# Reading a Helical Binding Site, One Edit at a Time

The target was a YbaB/EbfC DNA-binding family protein from Cellulomonas. Every structure and every verdict on binding below came from computational prediction, not measurement.

The site posed a mixed chemical problem. Its helices offered leucine, valine, alanine and methionine side chains, which favor apolar partners, but arginines, aspartates and glutamates sat among them, and nearby loops exposed backbone groups that could hydrogen-bond. A binder had to cover the greasy surface without stranding charge.

Target sequence: MRTDVWLADLQEQARRRLEDAAELQSRVAQVRATASDRSGTVTVTVDATGHLLDVQYASVGDLTPERLRTATLEAVAAARAAGDAQLVRATEGLVGAESLQDMVRGRVPEETRTALESELARYRDDAGRDAVR

The starting binder was an 85-residue miniprotein that met this surface with two helices and the loop between them. Helix 1 brought Phe21, Phe25 and Phe32; helix 2 brought Phe51, Leu57, Ile59 and Leu66.

Starting binder sequence: SDEDRRTARRLRREIRAVRRFARDFARAKARFGRTMGRIVREAADPGAGFFLFLEALNILVEIAKLLRKAFDKVEELERELAKHL

The two are predicted to dock like this:
Amino acid sequence: MRTDVWLADLQEQARRRLEDAAELQSRVAQVRATASDRSGTVTVTVDATGHLLDVQYASVGDLTPERLRTATLEAVAAARAAGDAQLVRATEGLVGAESLQDMVRGRVPEETRTALESELARYRDDAGRDAVR
Amino acid sequence: SDEDRRTARRLRREIRAVRRFARDFARAKARFGRTMGRIVREAADPGAGFFLFLEALNILVEIAKLLRKAFDKVEELERELAKHL
């Protein structure tokens, strides 16, 4: 195969992988998870990293500060759990169902382990080339 | 010979083109890795961060496979170039 044709094909493959990278970053950046405490008193919204974006209160006229504190902590925990679920869904299309099942069972996907070992070996062998540093 | 010089010039151009691609692609890989690494470290729940980490790692691995192909091609072209020097 001529080098220019070979390189064009490799560049197209690279473009597709960089598009996958951009899509993942976009899905993560769009995560907004909203949840409430069990009574619905406090509603919290978080981003993908669990940072608090918003807090809304339904009615506080009959709440003690302690009850409000507890409701707020519960709402934050619920919002973070919802954010986790949303992040898993955002990544589902990129990690096959079998790989996700392995992760739930505490196993590292075989494809990922093998490729990581290969990348680490490649990194060590290529230490003198600027492409790895 | 004139044929060897022409071939050497072509191979040098090809080597430069593949190296430029590999450098640019490796830089893009590094930027993606740094961005994902930061988000994984900042994730509120270690479990959610782990799923994001595995997705990012899968993409990084695929990129690394393509970079390996580029590096192997440079080595092949350099060996061919040596035959015409």

This was the first reference. Each design below edited the current reference, and replaced it only if predicted to bind better.

## 1. Leucine 52 to lysine

Binder Leu52, on helix 2, packed against target Leu24 and Val28. The edit put a long, charged side chain there.

Predicted affinity class for leucine 52 to lysine: unaltered. The reference stayed. Lys52 formed a salt bridge with target Asp84, hydrogen-bonded to the backbone of Ala48 and packed on Leu87. The binder shifted, and its Glu55 lost a hydrogen bond to the backbone of target Val95. The new polar contacts probably offset the lost apolar ones.

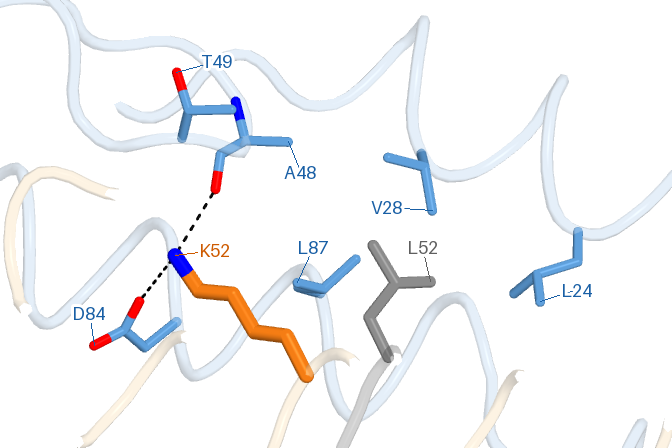
Leucine 52 to lysine, with the old side chain in gray, the new one in orange and target residues Leu24, Val28, Ala48, Thr49, Asp84 and Leu87 in blue. The close-ups each come from a single predicted structure, whose polar contacts are dashed; a bond that most other predictions lack is treated as absent in the text.

## 2. Leucine 54 to proline, leucine 77 to arginine

Both edits fell on helix 2. Binder Leu54 packed on target Met103, while Leu77 lay at the margin, near Thr3.

The predicted outcome of the pair was a large loss of binding to the target, and the reference stayed. The model could not place this variant reliably, so there were no new contacts to interpret. Proline fits poorly inside a helix, which is a likely cause, although the arginine was never tested apart from it.

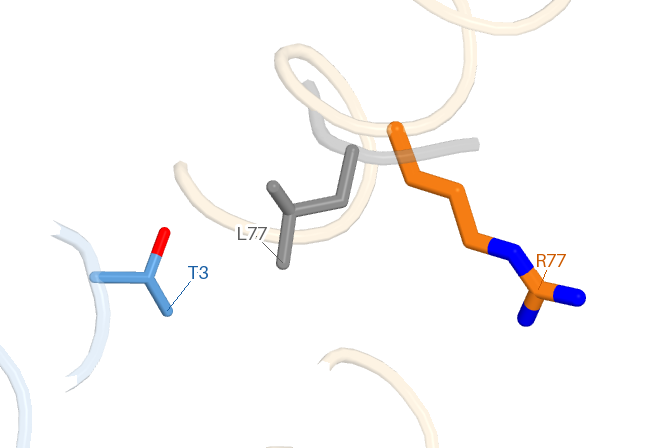
Leucine 77 to arginine, laid onto the earlier design's pose, with target residue Thr3.

## 3. Leucine 57 to tyrosine, lysine 69 to glutamate

On helix 2, binder Leu57 packed on target Thr112 and Leu116, and Lys69 packed on Leu10.

The double variant was predicted likely to bind the target more avidly than the reference, so both edits were carried forward. Tyr57 only skimmed target Leu120, and Glu69 still packed on Leu10. The binder shifted: Ala44 reached target His51, and Asp45 gained a backbone-to-backbone hydrogen bond with Thr49, while Lys29 lost its salt bridge with Glu119. These contacts do not show which edit helped, or why.

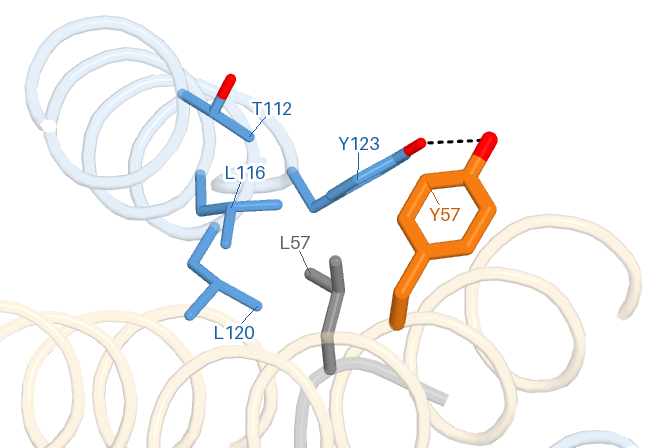
Leucine 57 to tyrosine, with target residues Thr112, Leu116, Leu120 and Tyr123.

## 4. Glutamate 55 to methionine

Binder Glu55, on helix 2, packed against target Leu24, Thr91, Leu94 and Val95, a largely apolar group. The edit removed its charge.

Should this edit be made, recognition of the target was predicted to improve, and the new design became the reference. Met55 kept all four contacts and added target Met103. Nearby, binder Phe50 gained Gly106, Leu54 gained Val108 and Asn58 gained Met103. An uncharged, flexible side chain probably suits these neighbors better than a carboxylate. Because this edit was made alone, the gain can be credited to it.

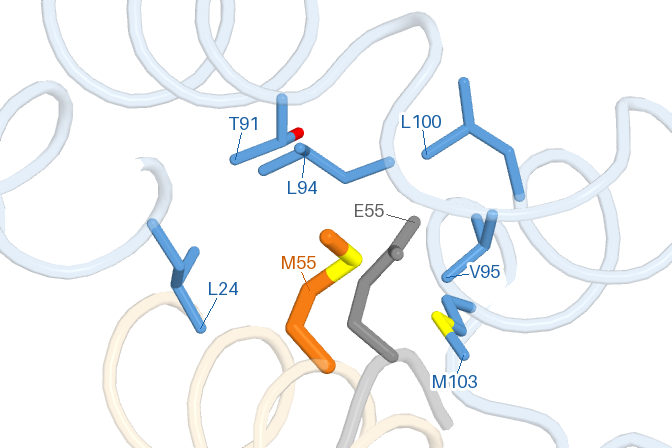
Glutamate 55 to methionine, with target residues Leu24, Thr91, Leu94, Val95, Leu100 and Met103.

## 5. Phenylalanine 32 to methionine, isoleucine 59 to valine

Binder Phe32, on helix 1, packed on target Ala21, Leu24 and Gln25. Ile59, on helix 2, packed on Asp20, Ala21 and Leu24.

According to the prediction, this variant bound the target worse than the reference, which stayed. Met32 touched target Leu18 and Ala21, and Val59 kept only Ala21. Binder Met55 also lost Leu94 and Val95. The likely reason is lost apolar bulk around target Leu24, though the two edits cannot be separated.

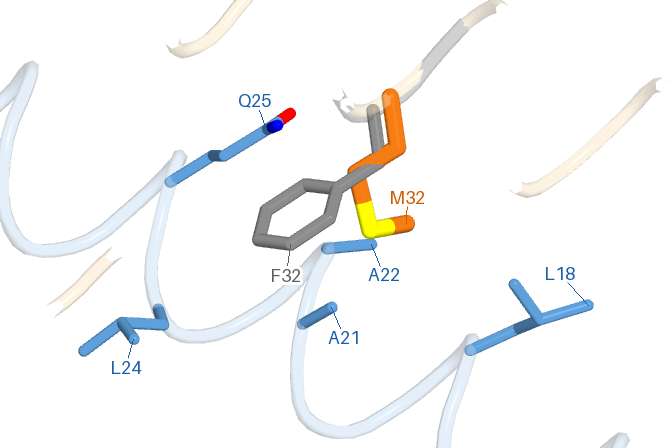
Phenylalanine 32 to methionine, with target residues Leu18, Ala21, Ala22, Leu24 and Gln25.

## 6. Glutamate 14 to asparagine, isoleucine 39 to threonine

Both positions were on helix 1. Binder Glu14 packed on target Thr3 and hydrogen-bonded to it; Ile39 sat at the fringe, near Thr49.

Here's my read on this pair, from the prediction: probably no real difference. The reference stayed. Asn14 kept its packing on Thr3 but lost the hydrogen bond, and Thr39 remained at the fringe. That hydrogen bond probably contributed little.

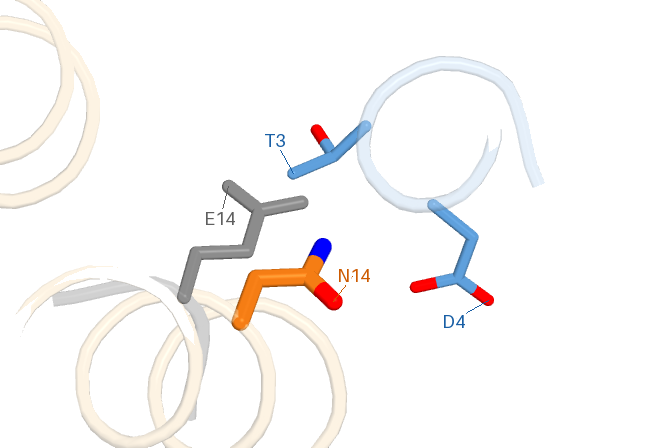
Glutamate 14 to asparagine, with target residues Thr3 and Asp4.

## 7. Glutamate 42 to arginine, leucine 54 to asparagine

Binder Glu42, at the end of helix 1, hydrogen-bonded to target His51 through its own backbone. Leu54, on helix 2, packed on Met103 and Val108.

Predicted affinity class for this pair: unaltered. The reference stayed. Arg42 kept the backbone hydrogen bond, as expected of a contact that does not use the side chain. Asn54 moved to target Leu116, and binder Met55 lost Val95 and Met103. The contacts do not explain why those losses cost so little.

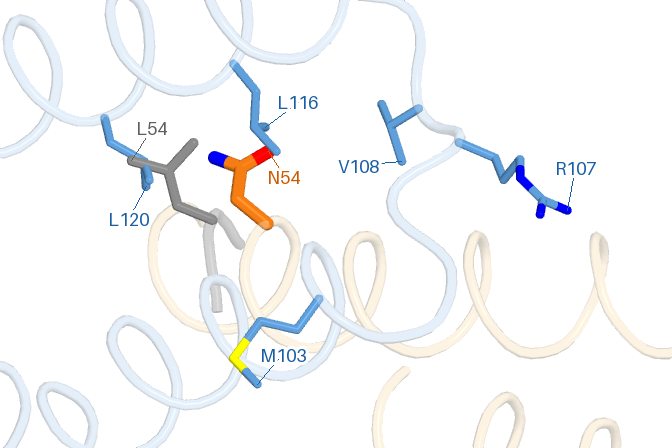
Leucine 54 to asparagine, with target residues Met103, Arg107, Val108, Leu116 and Leu120.

## 8. Valine 61 to serine, lysine 73 to arginine

On helix 2, binder Val61 packed on target Ala115, and Lys73 packed on Trp6.

The predicted outcome was no real change in binding to the target, and the reference stayed. Ser61 made no lasting contact. Arg73 kept Trp6 and added a hydrogen bond to target Thr3. The binder shifted, and its Tyr57 lost Thr112. The gain at 73 may have balanced the loss at 61.

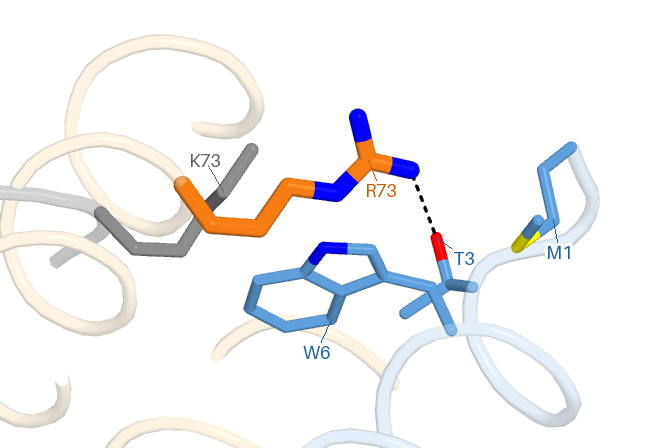
Lysine 73 to arginine, with target residues Met1, Thr3 and Trp6.

## 9. Phenylalanine 25 to leucine, arginine 68 to lysine

Binder Phe25, on helix 1, packed on target Ala14 and Leu18. Arg68, on helix 2, lay close to Arg122, a residue of like charge.

The variant was predicted likely to bind about as well as the reference, which stayed. Leu25 held both of the old contacts, while Lys68 made no stable one. Leucine is also apolar, and was probably large enough for this spot.

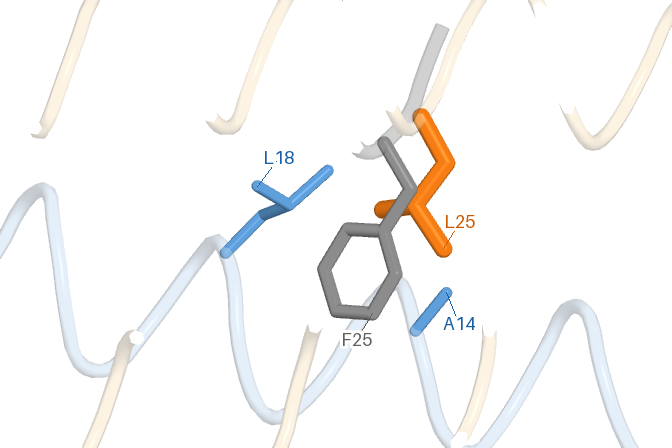
Phenylalanine 25 to leucine, with target residues Ala14 and Leu18.

## 10. Alanine 17 to glycine, leucine 66 to glutamine

Binder Ala17, on helix 1, was a marginal neighbor of target Leu7. Leu66, on helix 2, packed on Leu10, Gln13 and Ala14.

Should these edits be made, recognition of the target was predicted to continue unaltered. The reference stayed. Gly17 remained marginal, and Gln66 kept Leu10 and Gln13 but lost Ala14. With a polar glutamine among the target residues here, a polar partner was probably tolerable.

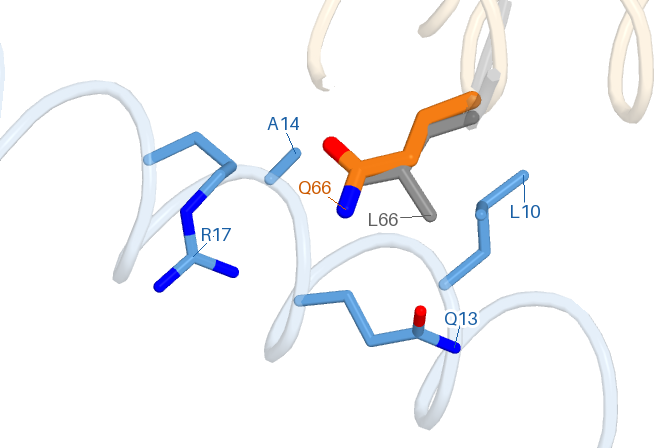
Leucine 66 to glutamine, with target residues Leu10, Gln13, Ala14 and Arg17.

## 11. Phenylalanine 21 to threonine, glutamate 42 to tyrosine

Both edits were on helix 1. Binder Phe21 packed on target Leu7, Leu10, Gln11 and Ala14, and Glu42 made its backbone hydrogen bond to His51.

According to the prediction, this variant bound the target far worse than the reference, which stayed. Thr21 packed only on Leu7, with a hydrogen bond to target Gln11. Tyr42 kept its backbone bond. Binder Phe25 shifted onto Leu10 and Gln11 but left Leu18. One hydrogen bond probably could not repay the loss of a large aromatic side chain, although the tyrosine may have contributed.

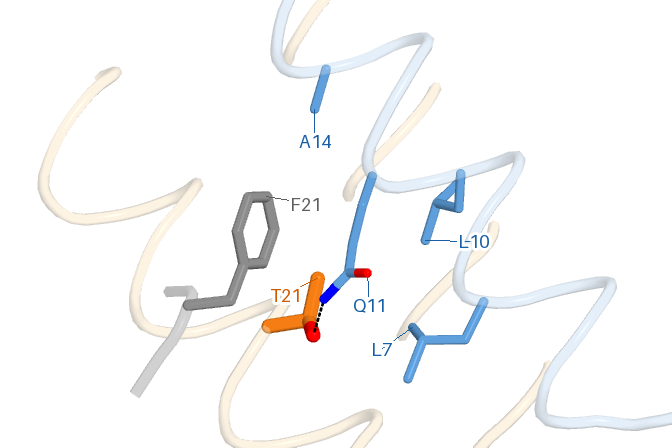
Phenylalanine 21 to threonine, with target residues Leu7, Leu10, Gln11 and Ala14.

## 12. Valine 18 to asparagine, phenylalanine 51 to valine

Binder Val18, on helix 1, packed on target Trp6 and Leu7. Phe51, on helix 2, packed on Leu87, Val88, Thr91, Leu100, Met103 and Val104.

Here's my read on this pair, from the prediction: probably a loss in affinity. The reference stayed. Asn18 kept only target Leu7, and Val51 kept only Leu87. Valine is probably too small to replace phenylalanine's broad contact, but the polar asparagine may share the blame.

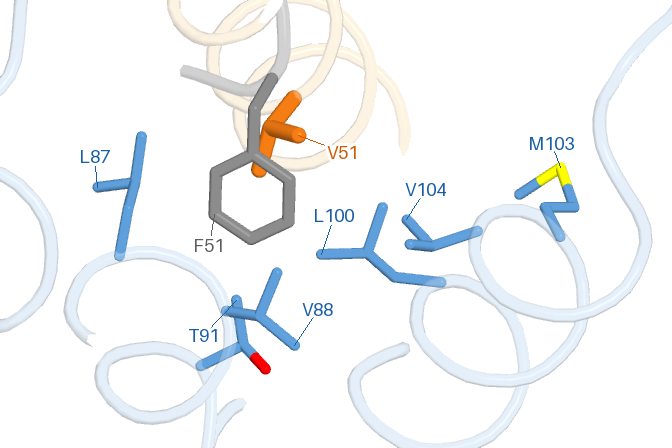
Phenylalanine 51 to valine, with target residues Leu87, Val88, Thr91, Leu100, Met103 and Val104.

## 13. Isoleucine 63 to leucine, alanine 64 to serine

On helix 2, binder Ile63 packed on target Arg17, while Ala64 had no steady partner.

Predicted affinity class for this pair: unaltered. The reference stayed. Leu63 kept Arg17 and added target Leu18, Ser64 came near Glu119, and binder Ile59 lost Asp20. Both swaps were small changes in size, which probably explains the modest effect.

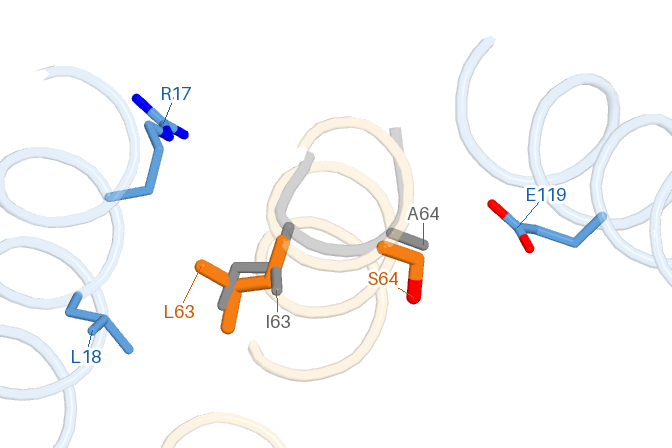
Isoleucine 63 to leucine and alanine 64 to serine, with target residues Arg17, Leu18 and Glu119.

## 14. Tyrosine 57 to tryptophan, lysine 73 to leucine

On helix 2, binder Tyr57 now packed on target Thr112 and Leu116, and Lys73 packed on Trp6.

The predicted outcome was no real change in binding to the target, and the reference stayed. Trp57 and Leu73 kept their predecessors' contacts. Binder Asn58 gained a hydrogen bond to Thr112, but Val18 lost Trp6 and Leu66 lost Leu10 and Ala14. These gains and losses may have canceled out.

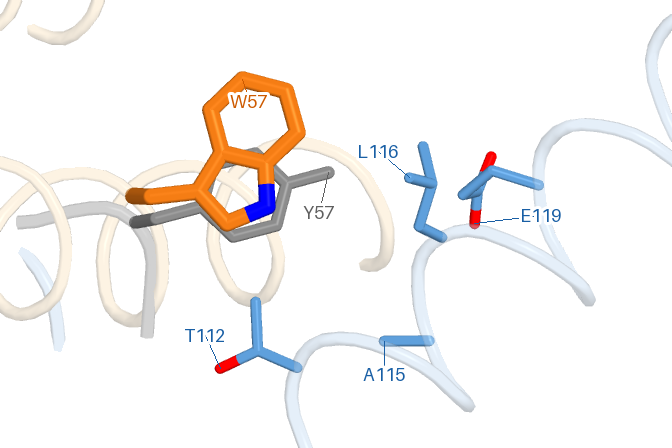
Tyrosine 57 to tryptophan, with target residues Thr112, Ala115, Leu116 and Glu119.

## 15. Tyrosine 57 to leucine, glutamate 62 to arginine

Binder Tyr57 packed on target Thr112 and Leu116. One position along helix 2, beyond a turn, Glu62 packed on Arg17. The first edit restored the starting residue at 57.

The variant was predicted likely to bind the target more avidly than the reference, so both edits were carried forward. Leu57 kept only Thr112. Arg62 still packed on target Arg17, despite the like charge, and formed a salt bridge with Glu111. Binder Asn58 gained hydrogen bonds to Glu111 and Thr112. The new pairing of opposite charges probably helped, but the edits were not tested separately.

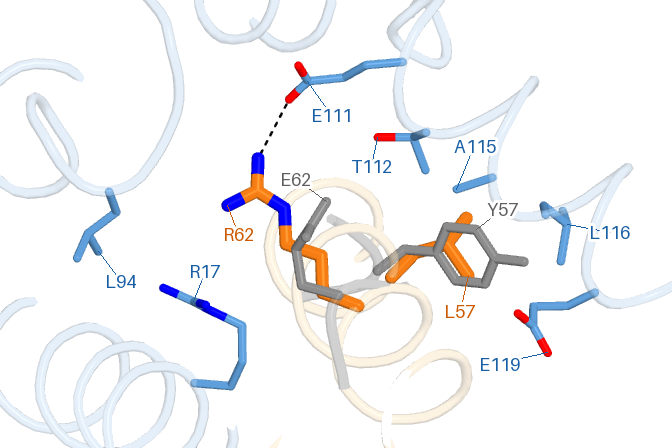
Tyrosine 57 to leucine and glutamate 62 to arginine, with target residues Arg17, Leu94, Glu111, Thr112, Ala115, Leu116 and Glu119.

## 16. Alanine 28 to lysine, arginine 68 to tryptophan

Binder Ala28, on helix 1, packed on target Leu18. Arg68, on helix 2, packed on Arg122 and formed a salt bridge with Asp126.

Should these edits be made, recognition of the target was predicted to continue unaltered. The reference stayed. Lys28 kept Leu18. Trp68 packed on target Arg122, Tyr123 and Asp126, and hydrogen-bonded to Glu119. Its broader packing may have made up for the lost salt bridge.

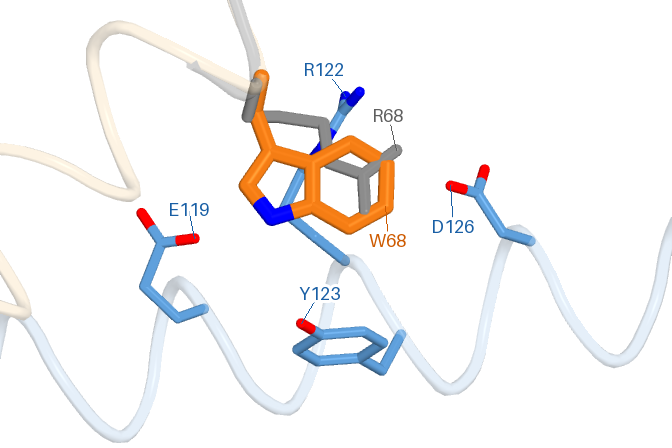
Arginine 68 to tryptophan, with target residues Glu119, Arg122, Tyr123 and Asp126.

## The best design

The overall best was design 15, predicted to bind far better than the starting binder. It differed from the start at three positions: methionine at 55, arginine at 62 and glutamate at 69. Position 57 had returned to leucine.

Final binder sequence: SDEDRRTARRLRREIRAVRRFARDFARAKARFGRTMGRIVREAADPGAGFFLFLMALNILVRIAKLLREAFDKVEELERELAKHL

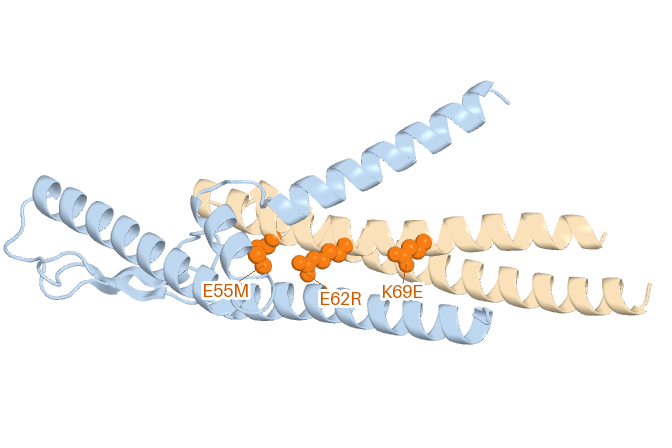
The whole final complex, with the target in pale blue, the binder in pale orange and the side chains that differ from the start as orange spheres.

## What this target wants from a binder

The predictions favor a large apolar core. Phe21 against target Leu7, Leu10, Gln11 and Ala14, and Phe51 against the patch from Leu87 to Val104, appear to carry much of the interface. Phe32, Ile59 and Val18 seem to support them. Shrinking these residues or making them polar went with predicted losses, though always in pairs of edits. Not every aromatic was needed: leucine served at 25.

The clearest single lesson is at 55, where the predictions favor methionine over glutamate beside target Leu24, Leu94 and Val95. Charge looks more useful where it can find an opposite partner, as Arg62 did with target Glu111. Glu69 came with a gain, but its own share is unknown. Tyrosine at 57 was not essential, since leucine returned there in a better design.

Positions 14, 52, 66, 68 and 73 accepted quite different side chains, leaving room to adjust other properties. At 54, asparagine was tolerated, but proline came with a collapse in the prediction, so proline within helix 2 is best avoided. So are small or polar replacements for the core phenylalanines at 21 and 51.